Engineer: The target is a DUF1488 domain-containing protein from Pseudomonadota. Its site combines a loop, neighbouring helices and parts of two strands, and the binder is an antibody Fv.

Target sequence: MEIKFEKKEAYDINNEGLLFDALVDGEKVTCVATREALWEGLEGDQVLSLQAAFEAGQERIQDAARVLIADGVQRSHGLEDLPQPVVVKRAHIAVV

Starting design: VH: QITLKESGPTLVKPTQTLTLTCTVSGFSLTEYVVHWIRQPPGKALEWLGVIGRKGVTNYNAAFMSRLTITKDNSKNQVVLTMNNMDPVDTATYYCARFEKGYPVLDYWGQGTLVTVSS VL: DIQMTQSPSSLSASVGDRVTITCKASQDIHLFLAWYQQKPGKAPKLLIYDASTRFTGVPDRFSGSGYGTDFTFTISSLQPEDIATYFCQQGYDSSWTFGQGTKLEIK

A model of the two together, with the target as the first chain:
Amino acid sequence: MEIKFEKKEAYDINNEGLLFDALVDGEKVTCVATREALWEGLEGDQVLSLQAAFEAGQERIQDAARVLIADGVQRSHGLEDLPQPVVVKRAHIAVV
Amino acid sequence: QITLKESGPTLVKPTQTLTLTCTVSGFSLTEYVVHWIRQPPGKALEWLGVIGRKGVTNYNAAFMSRLTITKDNSKNQVVLTMNNMDPVDTATYYCARFEKGYPVLDYWGQGTLVTVSS
Amino acid sequence: DIQMTQSPSSLSASVGDRVTITCKASQDIHLFLAWYQQKPGKAPKLLIYDASTRFTGVPDRFSGSGYGTDFTFTISSLQPEDIATYFCQQGYDSSWTFGQGTKLEIK
């Protein structure tokens, strides 16, 4: 399973976070990094904008998303049944 | 009770350095971030800068060449230093607390008027 | 820097009137807009954050709406104690900016 990521400048009101896309074997999966993950879970000092925090911690956010997608695909009988958006929370950042 | 209070000189001569101290109570500078803002008489608020929980600073580009913000967590103090003061820098200076998780200022000091005059 | 432009610069209204103030950002700031009230000789007080969420203890007559670049602040029924200047503030980027303010007077 090959996972790549694409930039997206959009905010998800429901999950209170920044949206980004994963390409899982070429198929788009919508992800969100919560403002809590960005300002509390990364090494952010709350002096950066939410977007700047995302960019600075991009690798850790993407690694957490890879784990969540892989686990979710295994539990949901494939990519087409994966619940979206995939929500990257503070706890997911802490373990990558 | 959450409080912030600005203290320092109220009259500064042109070219001198301004030093203002914000003393906080009711919260920890290891958990909350404090900003400096000023308001020239009759004019809009101007954001000056911020010092984060871990001491990282971010300054308004218009002031960054002469602005320094430091803090001492154990003394509950955040210090603004502004070099080369000019009469146009006459303003009320505020310190204010960043609301945790939201990019807003929930508690403000009463402010201190600093006049820059010969 | 993101420029915040308020309209109108001043207005007069009667007690009980509906008052509307607008704020326009020079670029998309999503929901990261706050509204403050500043009475003469006092520090600003936070009223609204995340464009539409009232801060603790703020009366129901104060409300906000908008997303992106165009934001509206409303007082549904103006009270005498609402005489103040109102400011919007963006908190989207690392360099915060305030609108120039709207001075509200009671007729």
């Amino acid at each position: 399973m090959e996972i790549k990521f694409e930039k997206k400048e959009a905010y998800d009101i429901n999950n209170e976070g920044l949206l980004f896309d994963a390409l899982v074997d070429g198929e788009k999966v919508t992800c969100v990094a919560t403002r809590e993950a960005l300002w509390e879970g990364l090494e952010g000092d709350q002096v950066l904008s939410l977007q700047a925090a995302f960019e600075a911690g991009q690798e850790r956010i993407q690694d957490a998303a890879r784990v969540l997608i892989a686990d979710g695909v295994q539990r949901s009988h494939g990519l087409e049944d994966l619940p979206q958006p995939v929500v990257v929370k503070r706890a997911h950042i802490a373990v990558v | 009770q959450i409080t912030l209070k600005e203290s320092g000189p109220t009259l500064v001569k042109p070219t001198q350095t301004l030093t203002l101290t914000c003393t906080v109570s009711g919260f920890s500078l290891t958990e909350y971030v404090v900003h400096w803002i000023r308001q020239p008489p009759g004019k809009a608020l101007e954001w000056l800068g911020v010092i984060g929980r871990k001491g990282v600073t971010n300054y308004n580009a218009a002031f960054m060449s002469r602005l320094t913000i430091t803090k001492d967590n154990s003394k509950n103090q955040v210090v603004l230093t502004m070099n080369n003061m000019d009469p146009v820098d006459t303003a009320t200076y505020y310190c204010a607390r960043f609301e945790k998780g939201y990019p807003v200022l929930d508690y403000w000091g009463q402010g201190t008027l600093v006049t820059v005059s010969s | 820097d993101i420029q915040m432009t308020q309209s109108p610069s001043s207005l007069s209204a009667s007690v009980g009137d509906r008052v509307t103030i607008t704020c326009k950002a020079s670029q998309d700031i999503h929901l990261f807009l706050a509204w403050y009230q500043q009475k003469p000789g006092k520090a600003p007080k936070l009223l609204i954050y995340d464009a539409s969420t009232r801060f603790t203890g703020v009366p129901d007559r104060f409300s906000g709406s908008g997303y992106g670049t165009d934001f509206t602040f409303t007082i549904s029924s103006l009270q005498p104690e609402d005489i103040a200047t109102y400011f919007c503030q963006q908190g989207y980027d690392s360099s915060w900016t305030f609108g120039q303010g709207t001075k509200l007077e009671i007729k």

Analyst: Every structure and binding effect here is a computer prediction, not a measurement. Numbering is sequential along each chain. Binder residues carry VH or VL, and all others belong to the target. VH covers the loop around D45 and V47 and the helix bearing R35 and W39, while VL covers Y11 and L50.

Engineer: The first trial pairs VH V50->I with VH V56->W. What happens?

Analyst: Both CDR-H2 valines rest against target V47, and VH V56 also hydrogen-bonds to D45 through its backbone. The modelled interface deteriorates sharply, so the start remains the baseline. No reliable pose emerges, possibly because the added bulk crowds the target loop.

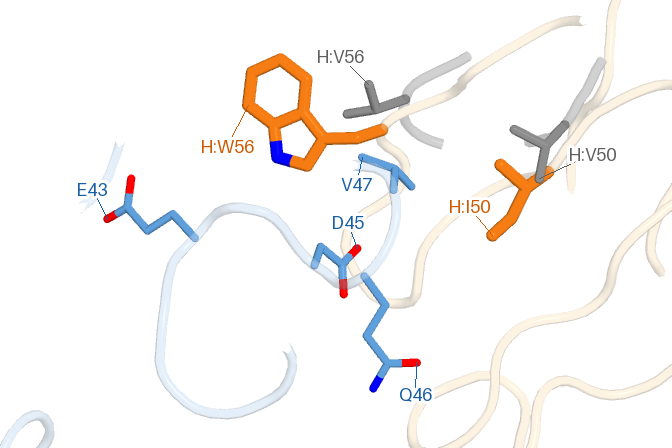
VH V50->I and VH V56->W near target D45 and V47, with old side chains gray, new ones orange and target residues blue. The close-ups each come from a single predicted structure, whose polar contacts are dashed; the text follows the consensus of the predictions, so the two can differ.

Engineer: What about VH G101->L with VL H30->L?

Analyst: The CDR-H3 glycine's backbone bonds to R35, and the CDR-L1 histidine lies against Y11. The modelled interface improves, making this the baseline. VH L101 keeps the bond and reaches E36, VL L30 touches A10 and Y11, and VL Y92 now engages E9 and Q51. Extra packing probably helps, though neither leucine can take the credit alone.

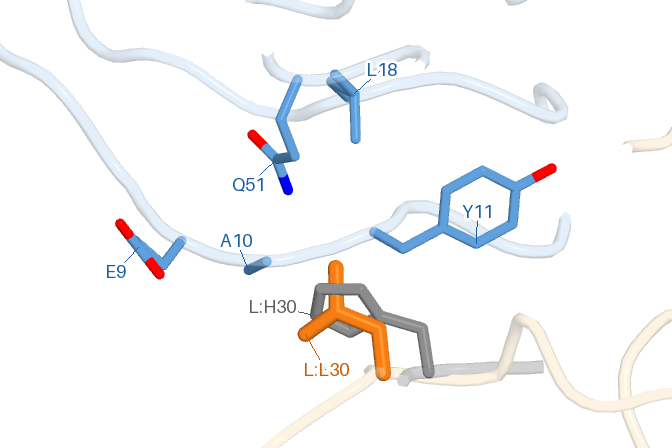
VL H30->L beside target E9, A10 and Y11.

Engineer: And VH L101->M with VH Y102->F?

Analyst: The leucine contacts R35 and E36, while the tyrosine leans on R35 and hydrogen-bonds to E16. The modelled interface holds about level, and the baseline stays. Methionine adds packing against R35, but phenylalanine lacks the hydroxyl for E16, so gain and loss may cancel.

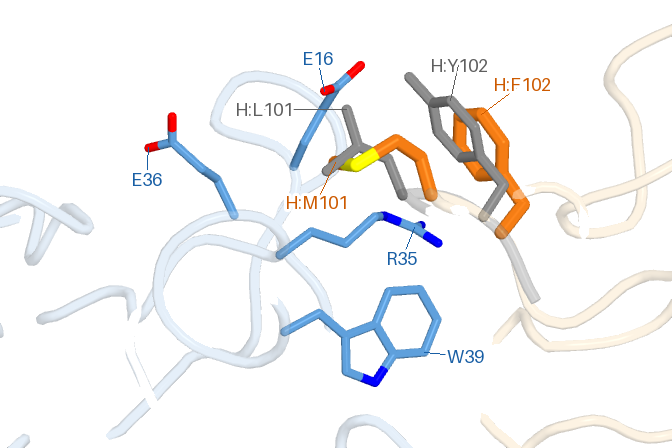
VH L101->M and VH Y102->F with target E16, R35 and E36.

Engineer: How do VH G52->N and VL Y92->P fare?

Analyst: The glycine grazes D45 and V47, and the CDR-L3 tyrosine bonds to E9 and rests on Q51. This pair is dropped, as the modelled interface deteriorates severely. There is no dependable pose to interpret, but asparagine may need too much room, and proline removes the aromatic ring while constraining the backbone.

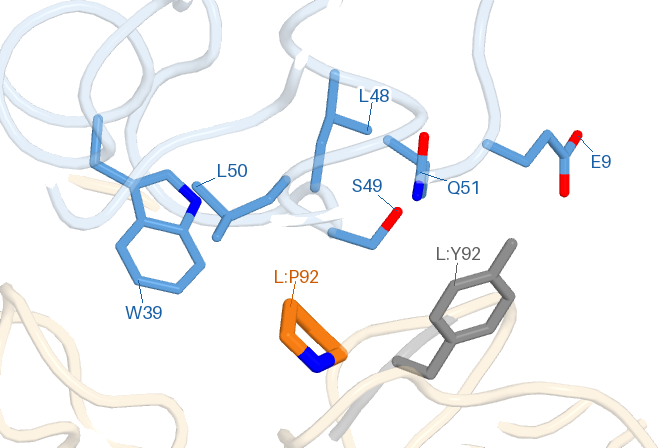
VL Y92->P, overlaid on the baseline pose, near target E9 and Q51.

Engineer: What does VL L31->I do alone?

Analyst: That CDR-L1 leucine sits against Y11. The swap leaves the modelled interface essentially unchanged and is not kept. Isoleucine retains Y11 and also touches I13, suggesting that a similarly sized hydrophobic side chain does the same job.

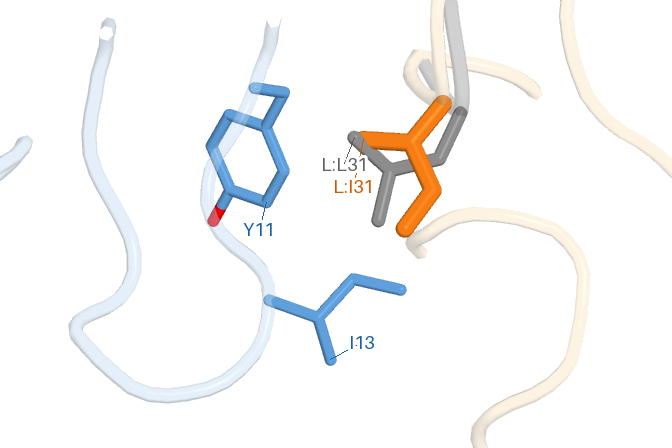
VL L31->I beside target Y11 and I13.

Engineer: What follows from VH N58->I with VH Y102->E?

Analyst: The asparagine touches V47 and bonds to its backbone, and the tyrosine contacts E16 and R35. Here the modelled interface deteriorates, so the baseline stands. Isoleucine keeps only the packing, while glutamate forms a salt bridge with R35 but loses E16. The new charge pair apparently cannot repay the lost hydrogen bonds.

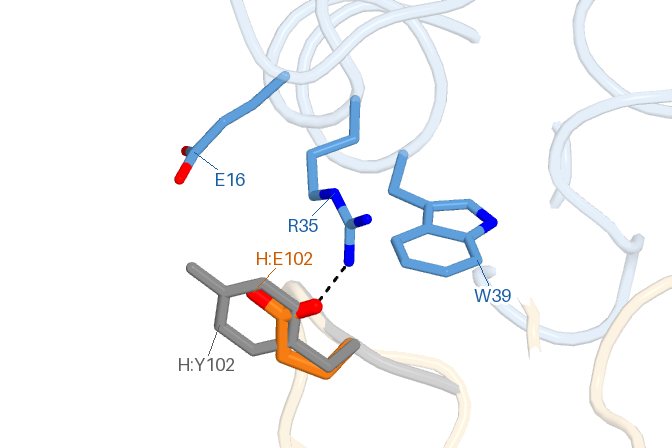
VH Y102->E with target E16, R35 and W39.

Engineer: How about VH V56->A with VL T53->N?

Analyst: The valine contacts D45 and V47, while the CDR-L2 threonine has no lasting target contact. With these swaps the modelled interface improves, and both join the baseline. Alanine keeps D45 but releases V47, and VH R53 gains a bond between its backbone and that of D45. A smaller side chain may let the loops settle together, although the VL swap, still without a steady partner, could contribute.

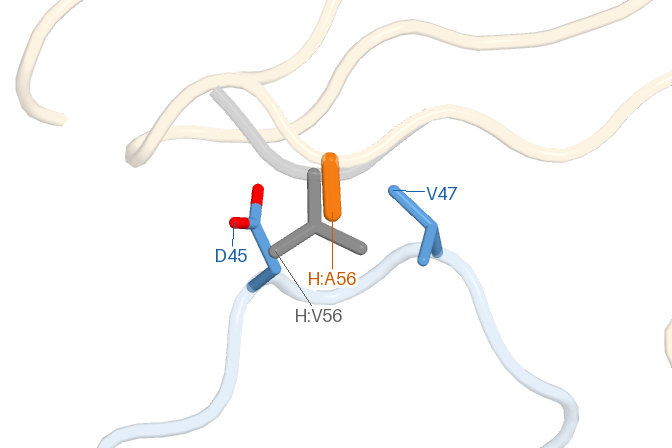
VH V56->A beside target D45 and V47.

Engineer: What happens with VH F98->D and VH K100->Y?

Analyst: In CDR-H3, the phenylalanine nestles against W39 and Q46, and the lysine only brushes those residues and E40. The modelled interface deteriorates greatly, and neither swap stays. The pose is uncertain, but replacing an aromatic ring with a negative charge near this acidic surface is plausibly costly.

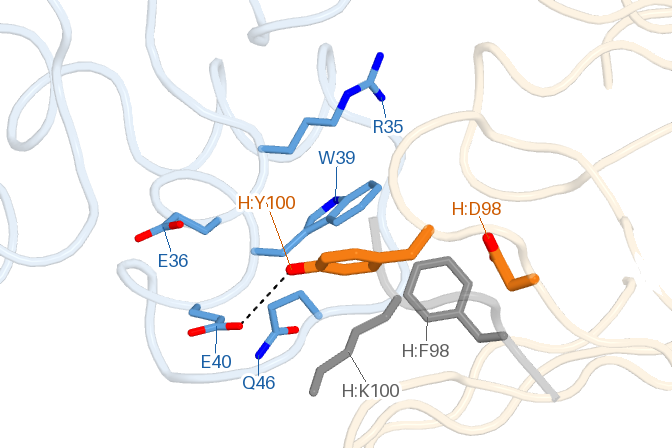
VH F98->D and VH K100->Y near target W39, E40 and Q46.

Engineer: And VH R53->S with VL D50->E?

Analyst: The arginine forms a salt bridge with E40, bonds to W39, G44 and D45, and lies against Q46. The aspartate pairs with R35. A large deterioration of the modelled interface leaves the baseline in place. Glutamate preserves the R35 bridge, but serine bonds only to D45, so losing arginine's reach and charge is the likelier cause.

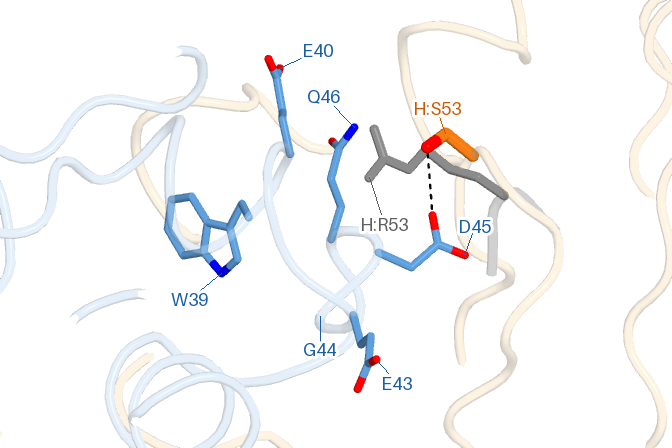
VH R53->S among target W39, E40, G44 and D45.

Engineer: What about VH G55->F with VL S94->L?

Analyst: The glycine skims D45, and the CDR-L3 serine touches L48 and bonds to the S49 backbone. The modelled interface deteriorates, so both are set aside. Phenylalanine's backbone bonds to D45, but leucine offers L48 and S49 only packing. Losing the serine's bond may matter, as may the loss of the bridge from VH R53 to E40.

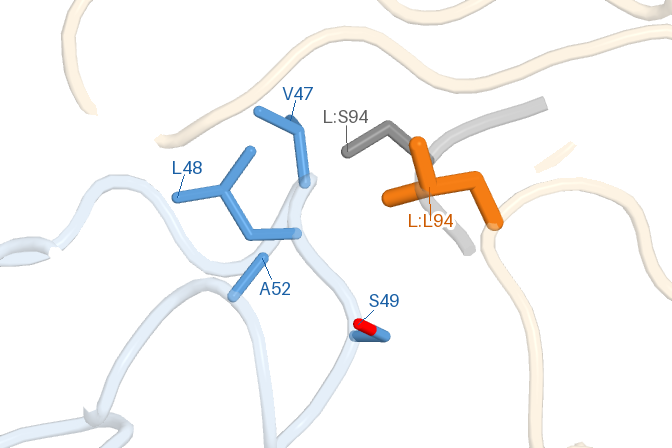
VL S94->L beside target L48 and S49.

Engineer: How does VH A56->K do with VL L31->W?

Analyst: The alanine sits on D45, and the leucine on Y11. Against the baseline, which stays, the modelled interface deteriorates steeply. Lysine adds contact with V47, tryptophan leaves Y11 for I13 and N14, and VH R53 loses its salt bridge and its bonds to W39 and G44. The larger side chains seem to shift the binder.

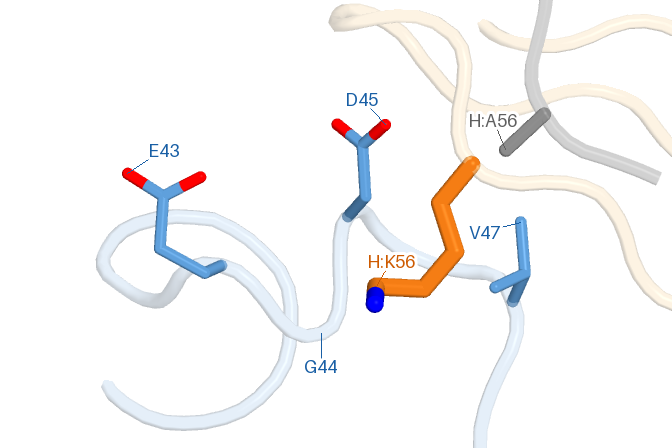
VH A56->K near target D45 and V47.

Engineer: And if VL L31->W comes with VL D93->N?

Analyst: The leucine again starts on Y11, while the aspartate scarcely meets S49. The modelled interface deteriorates heavily, and nothing carries forward. Asparagine remains peripheral, tryptophan again moves to I13 and N14, and VH R53 loses its salt bridge. Tryptophan is the shared suspect, though neither trial isolates it.

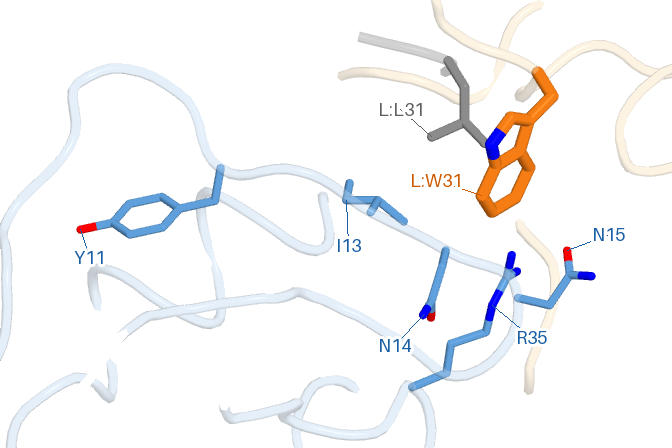
VL L31->W with target Y11, I13 and N14.

Engineer: What do VH K54->H and VH A56->K do together?

Analyst: Both original residues contact D45, and VH K54 also bonds to the E43 backbone. The modelled interface deteriorates, leaving the baseline as it is. Histidine trades E43 for another bond to D45, and the new lysine reaches V47. VH R53 again loses its salt bridge and bonds to W39 and G44, which may outweigh those gains.

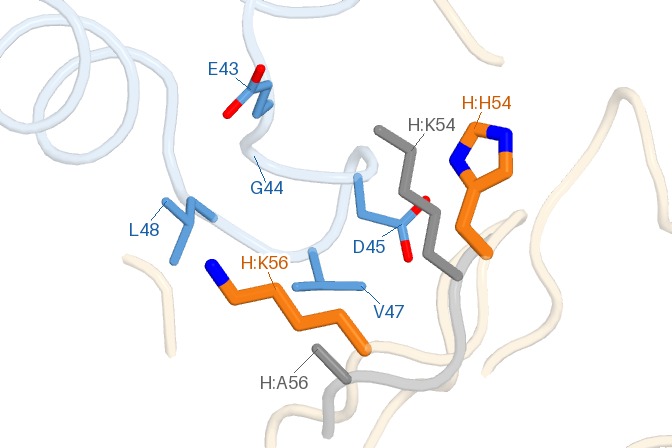
VH K54->H and VH A56->K along target E43, D45 and V47.

Engineer: How about VH G52->S with VH K100->R?

Analyst: In this baseline the glycine's backbone bonds to D45, and the lysine lightly touches W39, E40 and Q46. The modelled interface deteriorates by a wide margin, so neither is adopted. Serine meets V47 instead of D45, and VH R53 loses contacts along that loop. The new arginine pairs with E40 but approaches target R90, so crowding, charge repulsion or both may be responsible.

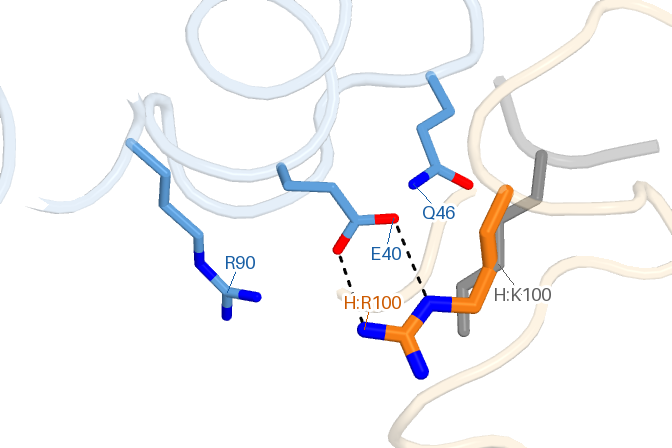
VH K100->R near target E40, Q46 and R90.

Engineer: What does VH E99->L do?

Analyst: This CDR-H3 glutamate has no stable contact with the target. The modelled interface improves, and the swap enters the baseline. Leucine has no steady partner either. Nearby, VH L101 gains packing on R35 and VH P103 on W39, while some backbone bonding is lost. The contacts do not clearly explain the result, though removing negative charge near an acidic site may help.

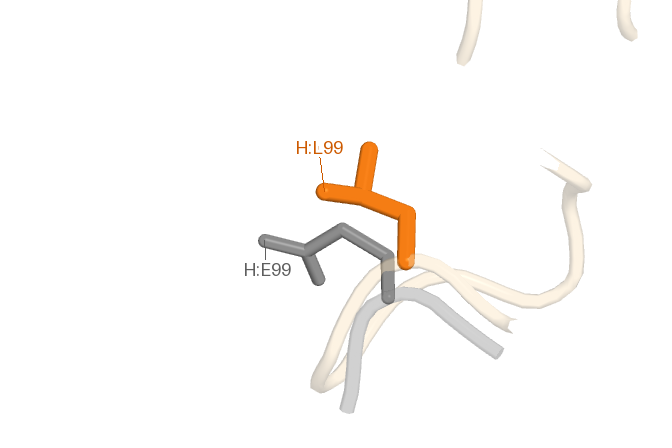
VH E99->L, with no target residue close enough to be drawn.

Engineer: Which design ranks best overall?

Analyst: The one carrying VH V56->A, VH E99->L, VH G101->L, VL H30->L and VL T53->N. Its modelled interface improves greatly on the start and is predicted with confidence.

Its sequence: VH: QITLKESGPTLVKPTQTLTLTCTVSGFSLTEYVVHWIRQPPGKALEWLGVIGRKGATNYNAAFMSRLTITKDNSKNQVVLTMNNMDPVDTATYYCARFLKLYPVLDYWGQGTLVTVSS VL: DIQMTQSPSSLSASVGDRVTITCKASQDILLFLAWYQQKPGKAPKLLIYDASNRFTGVPDRFSGSGYGTDFTFTISSLQPEDIATYFCQQGYDSSWTFGQGTKLEIK

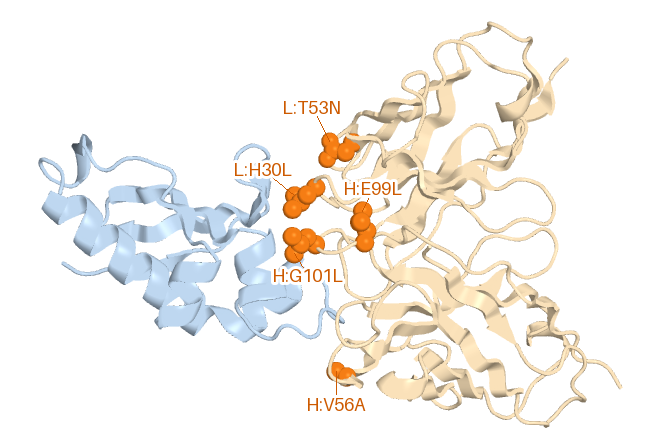
The final complex, with the target pale blue, the binder pale orange and side chains that differ from the start as orange spheres.

Engineer: So what does this target want from a binder?

Analyst: Along the acidic stretch from E40 to D45, the predictions favor long, positive side chains at VH R53 and VH K54, flanked by small ones at VH G52 and VH A56. They favor polar VH N58 and VL S94 for bonding to the target's backbone, aromatic VH F98 against W39, and an aromatic ring at VH 102 plus acidic VL D50 against R35. Around A10 and Y11, they favor medium hydrophobic residues at VL 30 and VL 31 beside aromatic VL F32. Leucine suits VH 99, and leucine or methionine suits VH 101.

Most swaps come in pairs, so individual preferences are tentative. Still, the predictions argue against added bulk in CDR-H2, tryptophan at VL 31, proline at VL 92, an acid at VH 98, and changes that pull VH R53 away from E40.